# Side-chain changes in a nanobody against a Bacillus protein

The target is an isochorismatase-like domain-containing protein from Bacillus.

Target sequence, possibly one domain of the protein: MKQTLLVIDAQQALIDGSHGESSPVFNKEQLIRNINLVIGKAREKDIPAVFVRDLDIAGGEGEGFQVHNGIEVPEDAVTFNKTATNSFHGTGLLEHLRSQEIEHLVIMGCATQYALTLRSGRPQSADLMSL

Starting nanobody, numbered sequentially like the target: QVQLVESGGGSVQPGGSLRLSCVVSGYTSDIAVTGWFRQVPGKGLEWVSGIIRIIGLPYYADSVKGRFTISQDNAKNTVYLQMNSLKPEDTAMYYCAAGRGSIEDPDAMDYWGKGTQVTVSS

Predicted complex (target, then binder):
Amino acid sequence: MKQTLLVIDAQQALIDGSHGESSPVFNKEQLIRNINLVIGKAREKDIPAVFVRDLDIAGGEGEGFQVHNGIEVPEDAVTFNKTATNSFHGTGLLEHLRSQEIEHLVIMGCATQYALTLRSGRPQSADLMSL
Amino acid sequence: QVQLVESGGGSVQPGGSLRLSCVVSGYTSDIAVTGWFRQVPGKGLEWVSGIIRIIGLPYYADSVKGRFTISQDNAKNTVYLQMNSLKPEDTAMYYCAAGRGSIEDPDAMDYWGKGTQVTVSS
Repeated sequence: MKQTLLVIDAQQALIDGSHGESSPVFNKEQLIRNINLVIGKAREKDIPAVFVRDLDIAGGEGEGFQVHNGIEVPEDAVTFNKTATNSFHGTGLLEHLRSQEIEHLVIMGCATQYALTLRSGRPQSADLMSL
Repeated sequence: QVQLVESGGGSVQPGGSLRLSCVVSGYTSDIAVTGWFRQVPGKGLEWVSGIIRIIGLPYYADSVKGRFTISQDNAKNTVYLQMNSLKPEDTAMYYCAAGRGSIEDPDAMDYWGKGTQVTVSS
């Protein structure tokens, strides 16, 4: 089964809450551990990881813009940047995901987590959300 | 409470176009996919198209690929199905649906609209 892990907006300024008082992260240490656990399982199964950063975070530069330093980003991970909080168009992300012919997609971020089946009727291997 | 309301159905000649709309009210954060199913009388539901809400990634059944386009306008909580090059076999009741985990499986859909009729005939 072809799977991909997508990690959205797991950036320093959002997770640490320094980007204003409306941070969506309730327990940042648990969030970071959970993301790293899923990344670790993805690595064990040769499941690629894709990261997306929001250029509106920390002005699109500096330490606050980077993926949180507690997250164990794989060396071969693919990273895309987006310019609007509600748009992934024009980033290259959608073209990349479409080219992979993905059957199962796990999406993680500061406030959201989905496990999606994109092709029904196929047997599933153990997925990334099975801890 | 989540409600899905379809509109835009009607009658059109072969080769024509229609645009279906699905307005989602009462949205919750656990809606991950929105899509369209259709049913011809005497047959089961057929998946037509779906979209992953958070990233806008569209998917299509082979029978409509290249002719239909799904899109969304999150500011209006609306999902669209642009149907071009319509054929008599596209005649069906079209239902908007939304769910958490599977894009093609009707049993994985938690919310359904009442449907809008599309009729393609000369």

All structures and binding changes described here are computational predictions, not experimental observations.

## Trial 1: L57M + D105E

In the binder's CDR2, L57 rests against the target's helical residues L94 and L97, while D105 in CDR3 has no lasting contact. With L57M + D105E, computed binding goes up, and the variant becomes the parent sequence.

M57 keeps both leucine contacts and reaches target R98. E105 lies against target S120 and hydrogen-bonds to the G121 backbone, and binder S102 gains a hydrogen bond to the target's T117 backbone. Both new side chains have longer reach, so either could contribute.

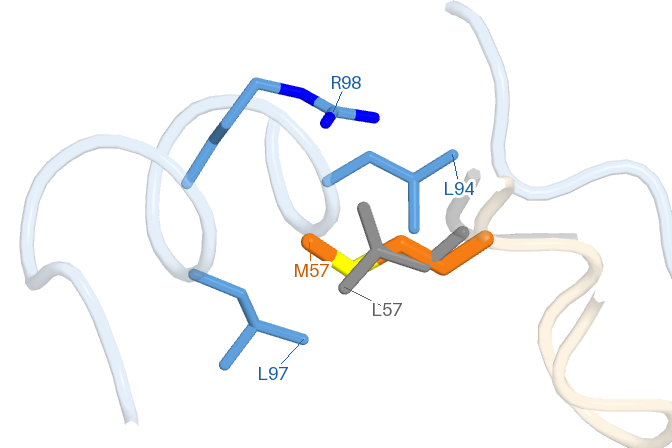
L57M beside target L94, L97 and R98, with the old side chain gray, the new one orange and target residues blue. The close-ups each come from a single predicted structure, whose polar contacts are dashed; some don't hold up in repeat predictions, and the text doesn't count them.

## Trial 2: I52L + Y59R

Both changes fall in CDR2, where I52 touches target L116 and Y59 touches target L118. The result is a large predicted loss, with no reliable binding pose. Leucine moves the branch point of a nonpolar side chain, while arginine puts charge beside a target leucine. Either could disturb the packing.

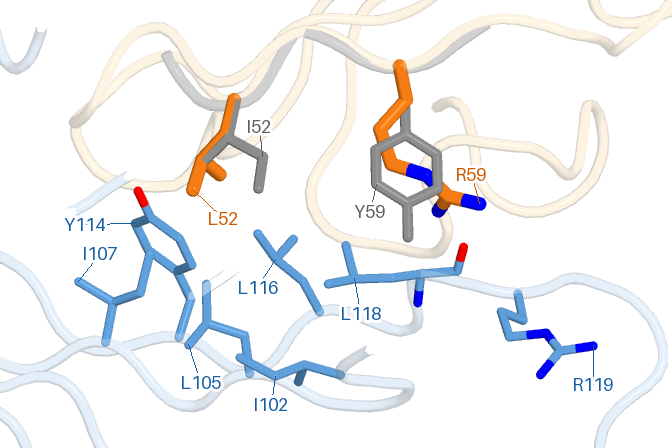
I52L + Y59R overlaid on the parent's pose, near target residues including L116 and L118.

## Trial 3: I54M + S102Y

I54 in CDR2 sits against the target's strand residues I8, I107 and T112, and S102 in CDR3 hydrogen-bonds to the target's T117 backbone. The calculation strongly disfavors the pair and finds no dependable pose. Methionine may fit the strand surface less well than isoleucine, or tyrosine may be too bulky for serine's place.

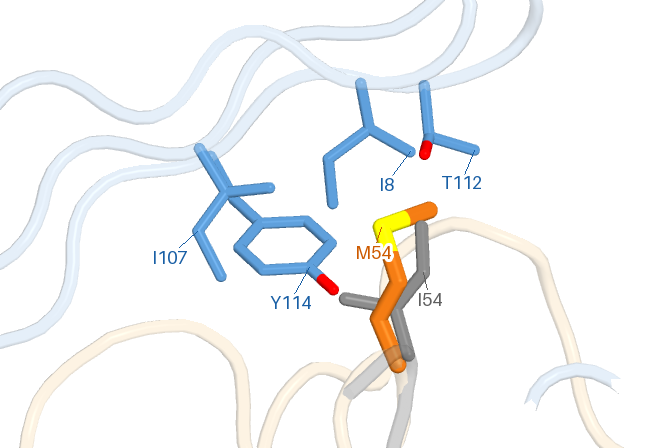
I54M with target I8, I107, T112 and Y114.

## Trial 4: I52Y + Y59I

The binder's I52 and Y59, which meet target L116 and L118 respectively, exchange residue types. Computed binding goes down sharply, and the complex cannot be placed with confidence. The composition is unchanged, which suggests that the location of the ring and the branched chain matters more than overall hydrophobicity.

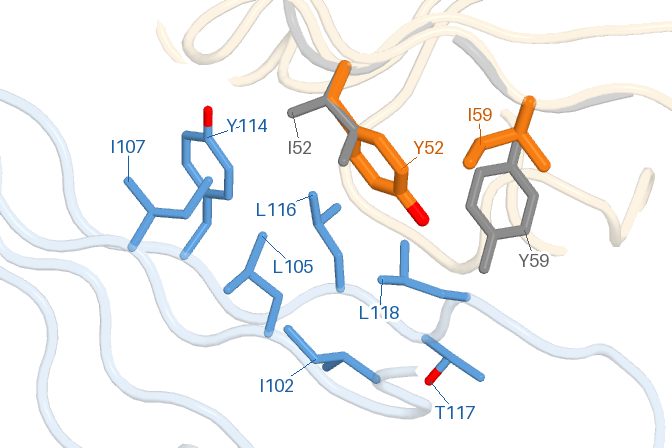
I52Y + Y59I superposed on the parent's pose, with target Y114, L116, T117 and L118 among the residues drawn.

## Trial 5: A32L + E104M

A32 in CDR1 nestles against target Y114 and L116. E104 in CDR3 lies along target R119 and S120, hydrogen-bonding to the serine's side chain and backbone. A large predicted loss follows, and the pose is uncertain. Leucine may overfill alanine's space. Methionine also gives up glutamate's hydrogen bonds, though this pair cannot show whether they matter.

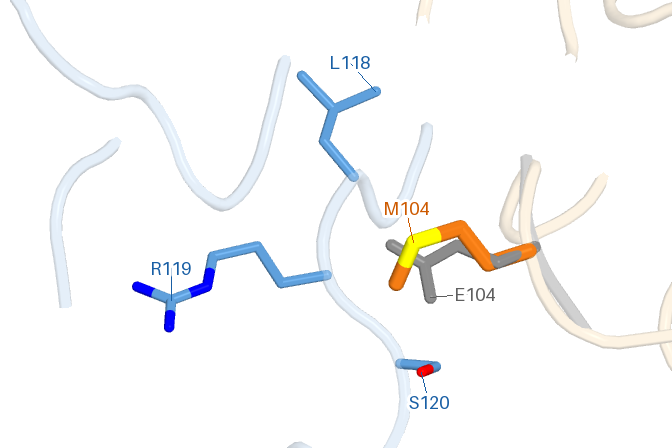
E104M mapped onto the parent's pose beside target L118, R119 and S120.

## Trial 6: I52K + Y59L

Lysine replaces the binder isoleucine that contacts target L116, and leucine replaces the tyrosine next to target L118. This variant is heavily disfavored by the calculation, with no convincing pose. Burying a charge against L116 would be costly, but each change at 52 so far has also removed Y59, leaving their roles entangled.

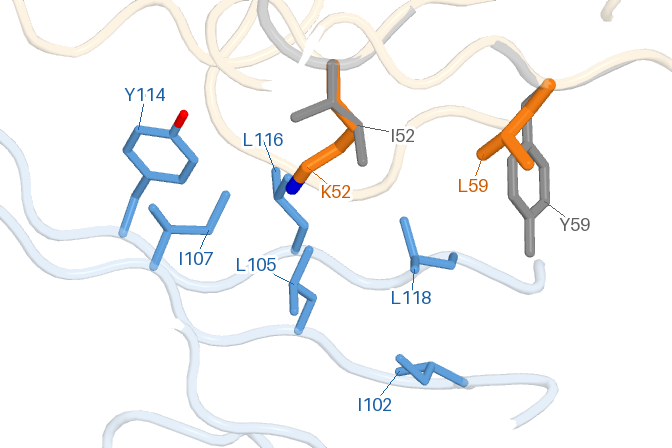
I52K + Y59L set on the parent's pose, near target residues including I107, L116 and L118.

## Trial 7: G101A + A108M

Within CDR3, G101 forms a backbone-to-backbone hydrogen bond with target T117, and A108 makes no consistent contact. The pair brings a predicted gain and is carried forward.

A101 preserves the backbone bond, M108 still has no regular partner, and binder I55 loses contact with target L6. These contacts do not explain the gain. One possibility is that alanine, being less flexible than glycine, steadies the loop against the target strand.

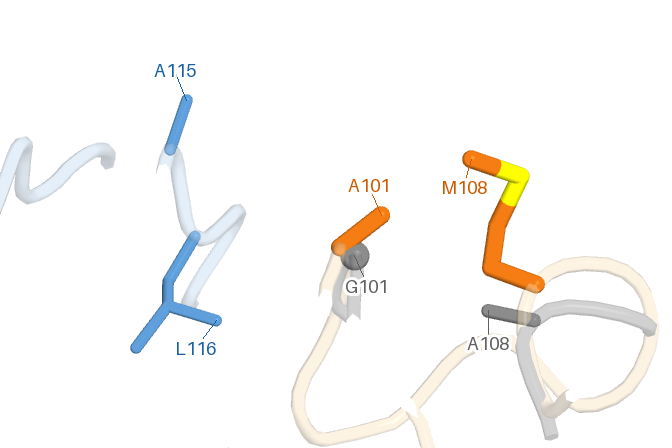
G101A + A108M, shown with target A115 and L116.

## Trial 8: I54V + Y59K

Valine shortens binder I54, which contacts target I8, I107 and T112, while lysine replaces Y59 beside target L118. Computed binding goes down steeply, and no trustworthy pose emerges. Valine could leave a gap against the strands, and lysine is a poor chemical partner for leucine. Neither effect is isolated.

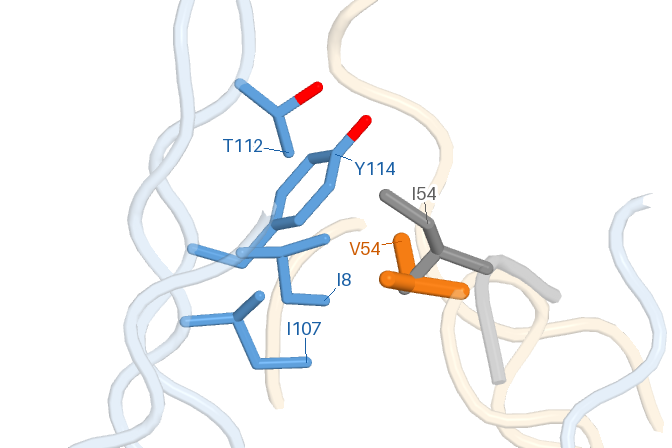
I54V placed on the parent's pose among target I8, I107, T112 and Y114.

## Trial 9: R100E + E105Y

In CDR3, R100 only grazes the target stretch from Q113 to L116, and E105 rests on target S120. The calculation returns a large predicted loss and an unresolved pose. Reversing the charge at 100 might unsettle the binder's own loop, while a rigid ring at 105 may suit the target loop less well than a flexible glutamate.

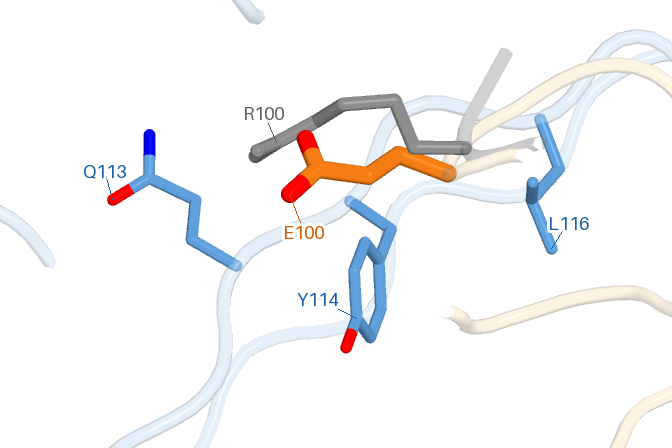
R100E overlaid on the parent's pose near target Q113, Y114 and L116.

## Trial 10: P58D + I103L

P58 in CDR2 has no persistent contact in the parent sequence. I103 in CDR3 pairs its backbone with target T117 and leans on L118. The calculation favors the combination, which becomes the new parent sequence.

D58 forms a salt bridge with target R98 and hydrogen-bonds to it through the backbone, something proline cannot do as a donor. L103 retains isoleucine's contacts, while binder Y59 loses touch with target L118. The charge pairing is an attractive explanation, although leucine may also help.

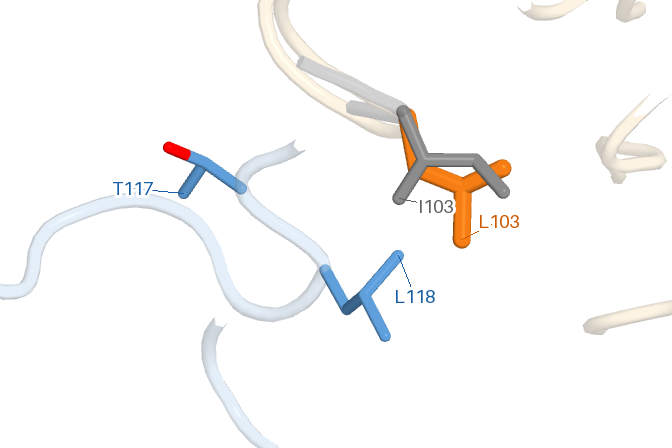
I103L next to target T117 and L118.

## Trial 11: A101I + E105L

Binder A101 makes a backbone hydrogen bond with target T117. E105 lies against target S120 and hydrogen-bonds to both that residue and the G121 backbone. Computed binding goes down by a wide margin, leaving no credible pose. Isoleucine may crowd the backbone pairing, and leucine's side chain cannot supply glutamate's hydrogen bonds.

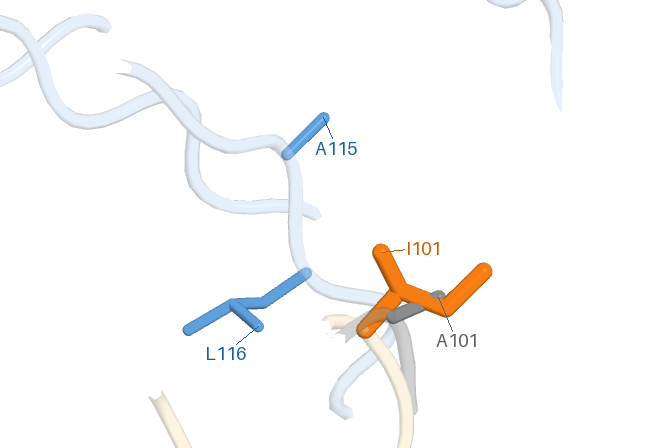
A101I superposed on the parent's pose beside target A115 and L116.

## Trial 12: E105D + M108G

These changes shorten binder E105, the partner of target S120 and G121, and remove the side chain of M108, which has no stable contact. The predicted loss is large and the pose indeterminate. Aspartate may fall short of the target loop, and glycine may loosen CDR3. The starting design accommodates D105, so the shorter acid does not rule out a pose in every setting.

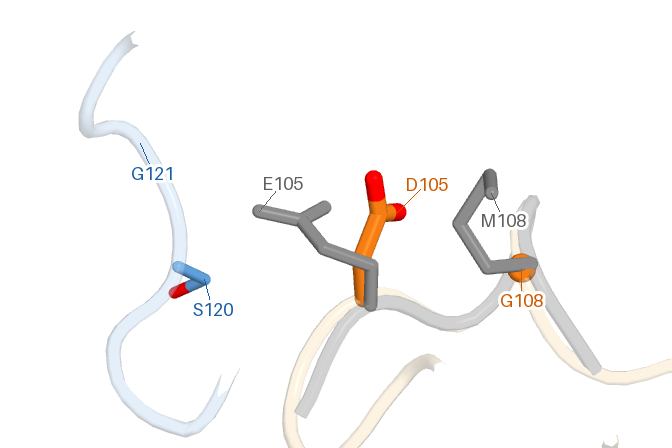
E105D + M108G mapped onto the parent's pose with target S120 and G121.

## Trial 13: A101F + L103W

Aromatic residues replace binder A101 and L103, which both pair with the backbone of target T117, with L103 also touching L118. The calculation strongly disfavors the variant.

F101 keeps its backbone bond and reaches target A126. W103 still touches L118 but loses its bond to T117, and binder E105 lets go of S120. The rings probably displace CDR3, trading well-aligned hydrogen bonds for extra nonpolar contact.

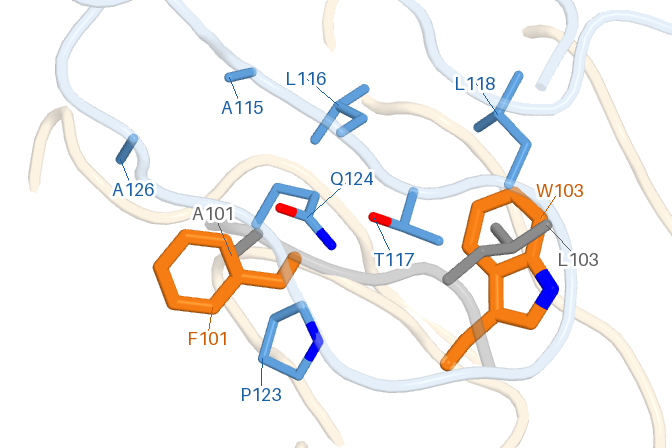
A101F + L103W with target residues including T117, L118, P123 and A126.

## Trial 14: S29F + E104K

S29 in CDR1 has no sustained contact in the parent sequence, whereas E104 lies against target S120 and hydrogen-bonds to its side chain and backbone. Computed binding goes up, and both changes are kept.

F29 only brushes target A111 and Y114, and K104 skims L118, R119 and S120. Binder E105 gives up S120 and settles against G121, while M108 now meets target P123. The new side chains' light contacts do not explain the gain, which may come from CDR3 resettling. E104's hydrogen bonds appear dispensable here, casting more suspicion on A32L in trial 5.

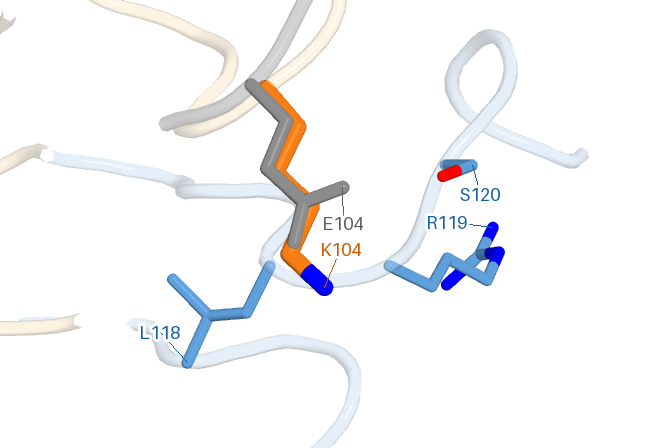
E104K alongside target L118, R119 and S120.

## Trial 15: I31N + L103I

I31 in CDR1 lightly touches target Y114, and L103 in CDR3 contacts target L118 and the T117 backbone. Together the changes give a large predicted loss.

I103 keeps the same contacts, but N31 has no steady partner. Binder A32 loses target L116, and binder R53 loses its hydrogen bond to Y114. New contacts from binder K104, E105 and M108 to target R119, S120 and R122, respectively, do not compensate. Since earlier parent sequences carry I103, disruption of CDR1 by asparagine is plausible, though not tested alone.

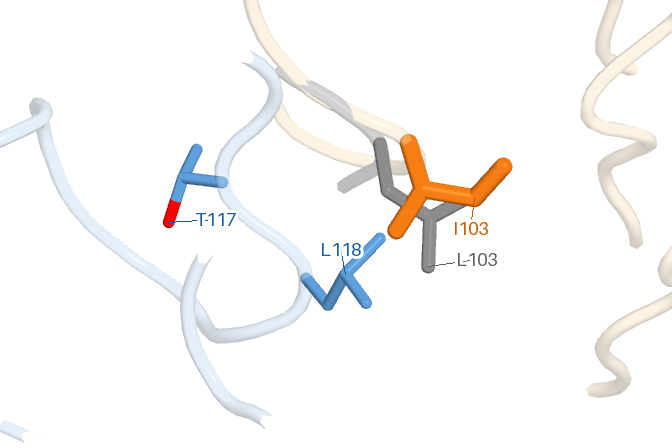
L103I beside target T117 and L118.

## Trial 16: A32V + I52L

Binder A32 and I52 both contact target L116, and A32 also meets Y114. Computed binding goes down greatly, with no well-defined pose. Y59 is intact this time, and each altered position has appeared in an earlier predicted loss. The surface around L116 may demand a close fit at either position or both.

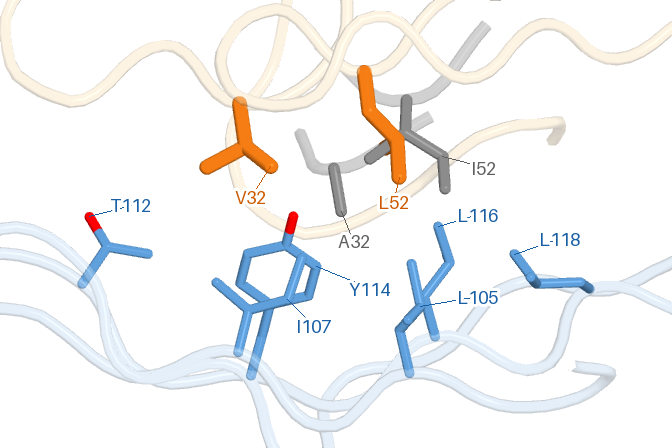
I52L + A32V with target residues including I107, Y114, L116 and L118.

## The resulting design

The best design comes from trial 14 and carries S29F + L57M + P58D + G101A + I103L + E104K + D105E + A108M. Its predicted binding is far better than that of the start, and its modelled interface is confident.

Final sequence: QVQLVESGGGSVQPGGSLRLSCVVSGYTFDIAVTGWFRQVPGKGLEWVSGIIRIIGMDYYADSVKGRFTISQDNAKNTVYLQMNSLKPEDTAMYYCAAGRASLKEPDMMDYWGKGTQVTVSS

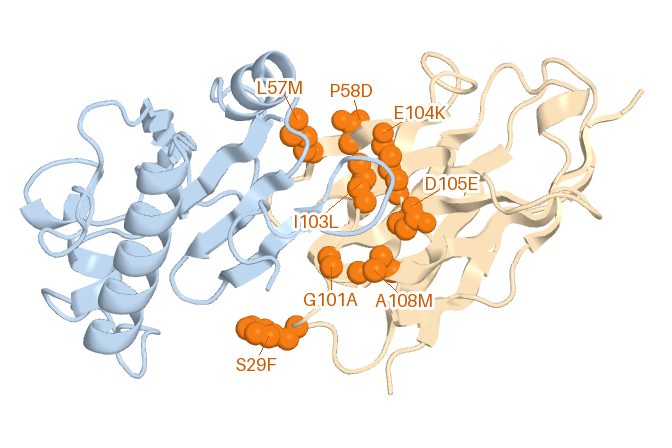
The final complex, with the target pale blue, the binder pale orange and side chains that differ from the start as orange spheres.

## What the predictions favor against this target

Against the target's strands, the predictions favor closely fitted nonpolar side chains. Binder A32, V33 and I52 surround target L116, I54 meets I107 and Y114, and R53 hydrogen-bonds to Y114. Nearby, binder I55 covers target F88 and L94. The target helix suits a flexible hydrophobic residue at 57 and an acid at 58 to pair with R98.

CDR3 is favored when it pairs with the backbone of target T117, using a small residue at 101 and an aliphatic one at 103 against L118. Binder E105 reaches target G121, D107 forms a salt bridge with R122, and M108 rests on P123. Position 104 can do without an acid.

The predictions argue against enlarging A32, reshaping I52 or I54, making I31 polar, adding bulk at 101 to 103, or replacing E105. Every replacement of Y59 also accompanies a predicted loss, although its target contact is absent from the final design. Because all changes come in pairs, these preferences remain inferences rather than isolated effects.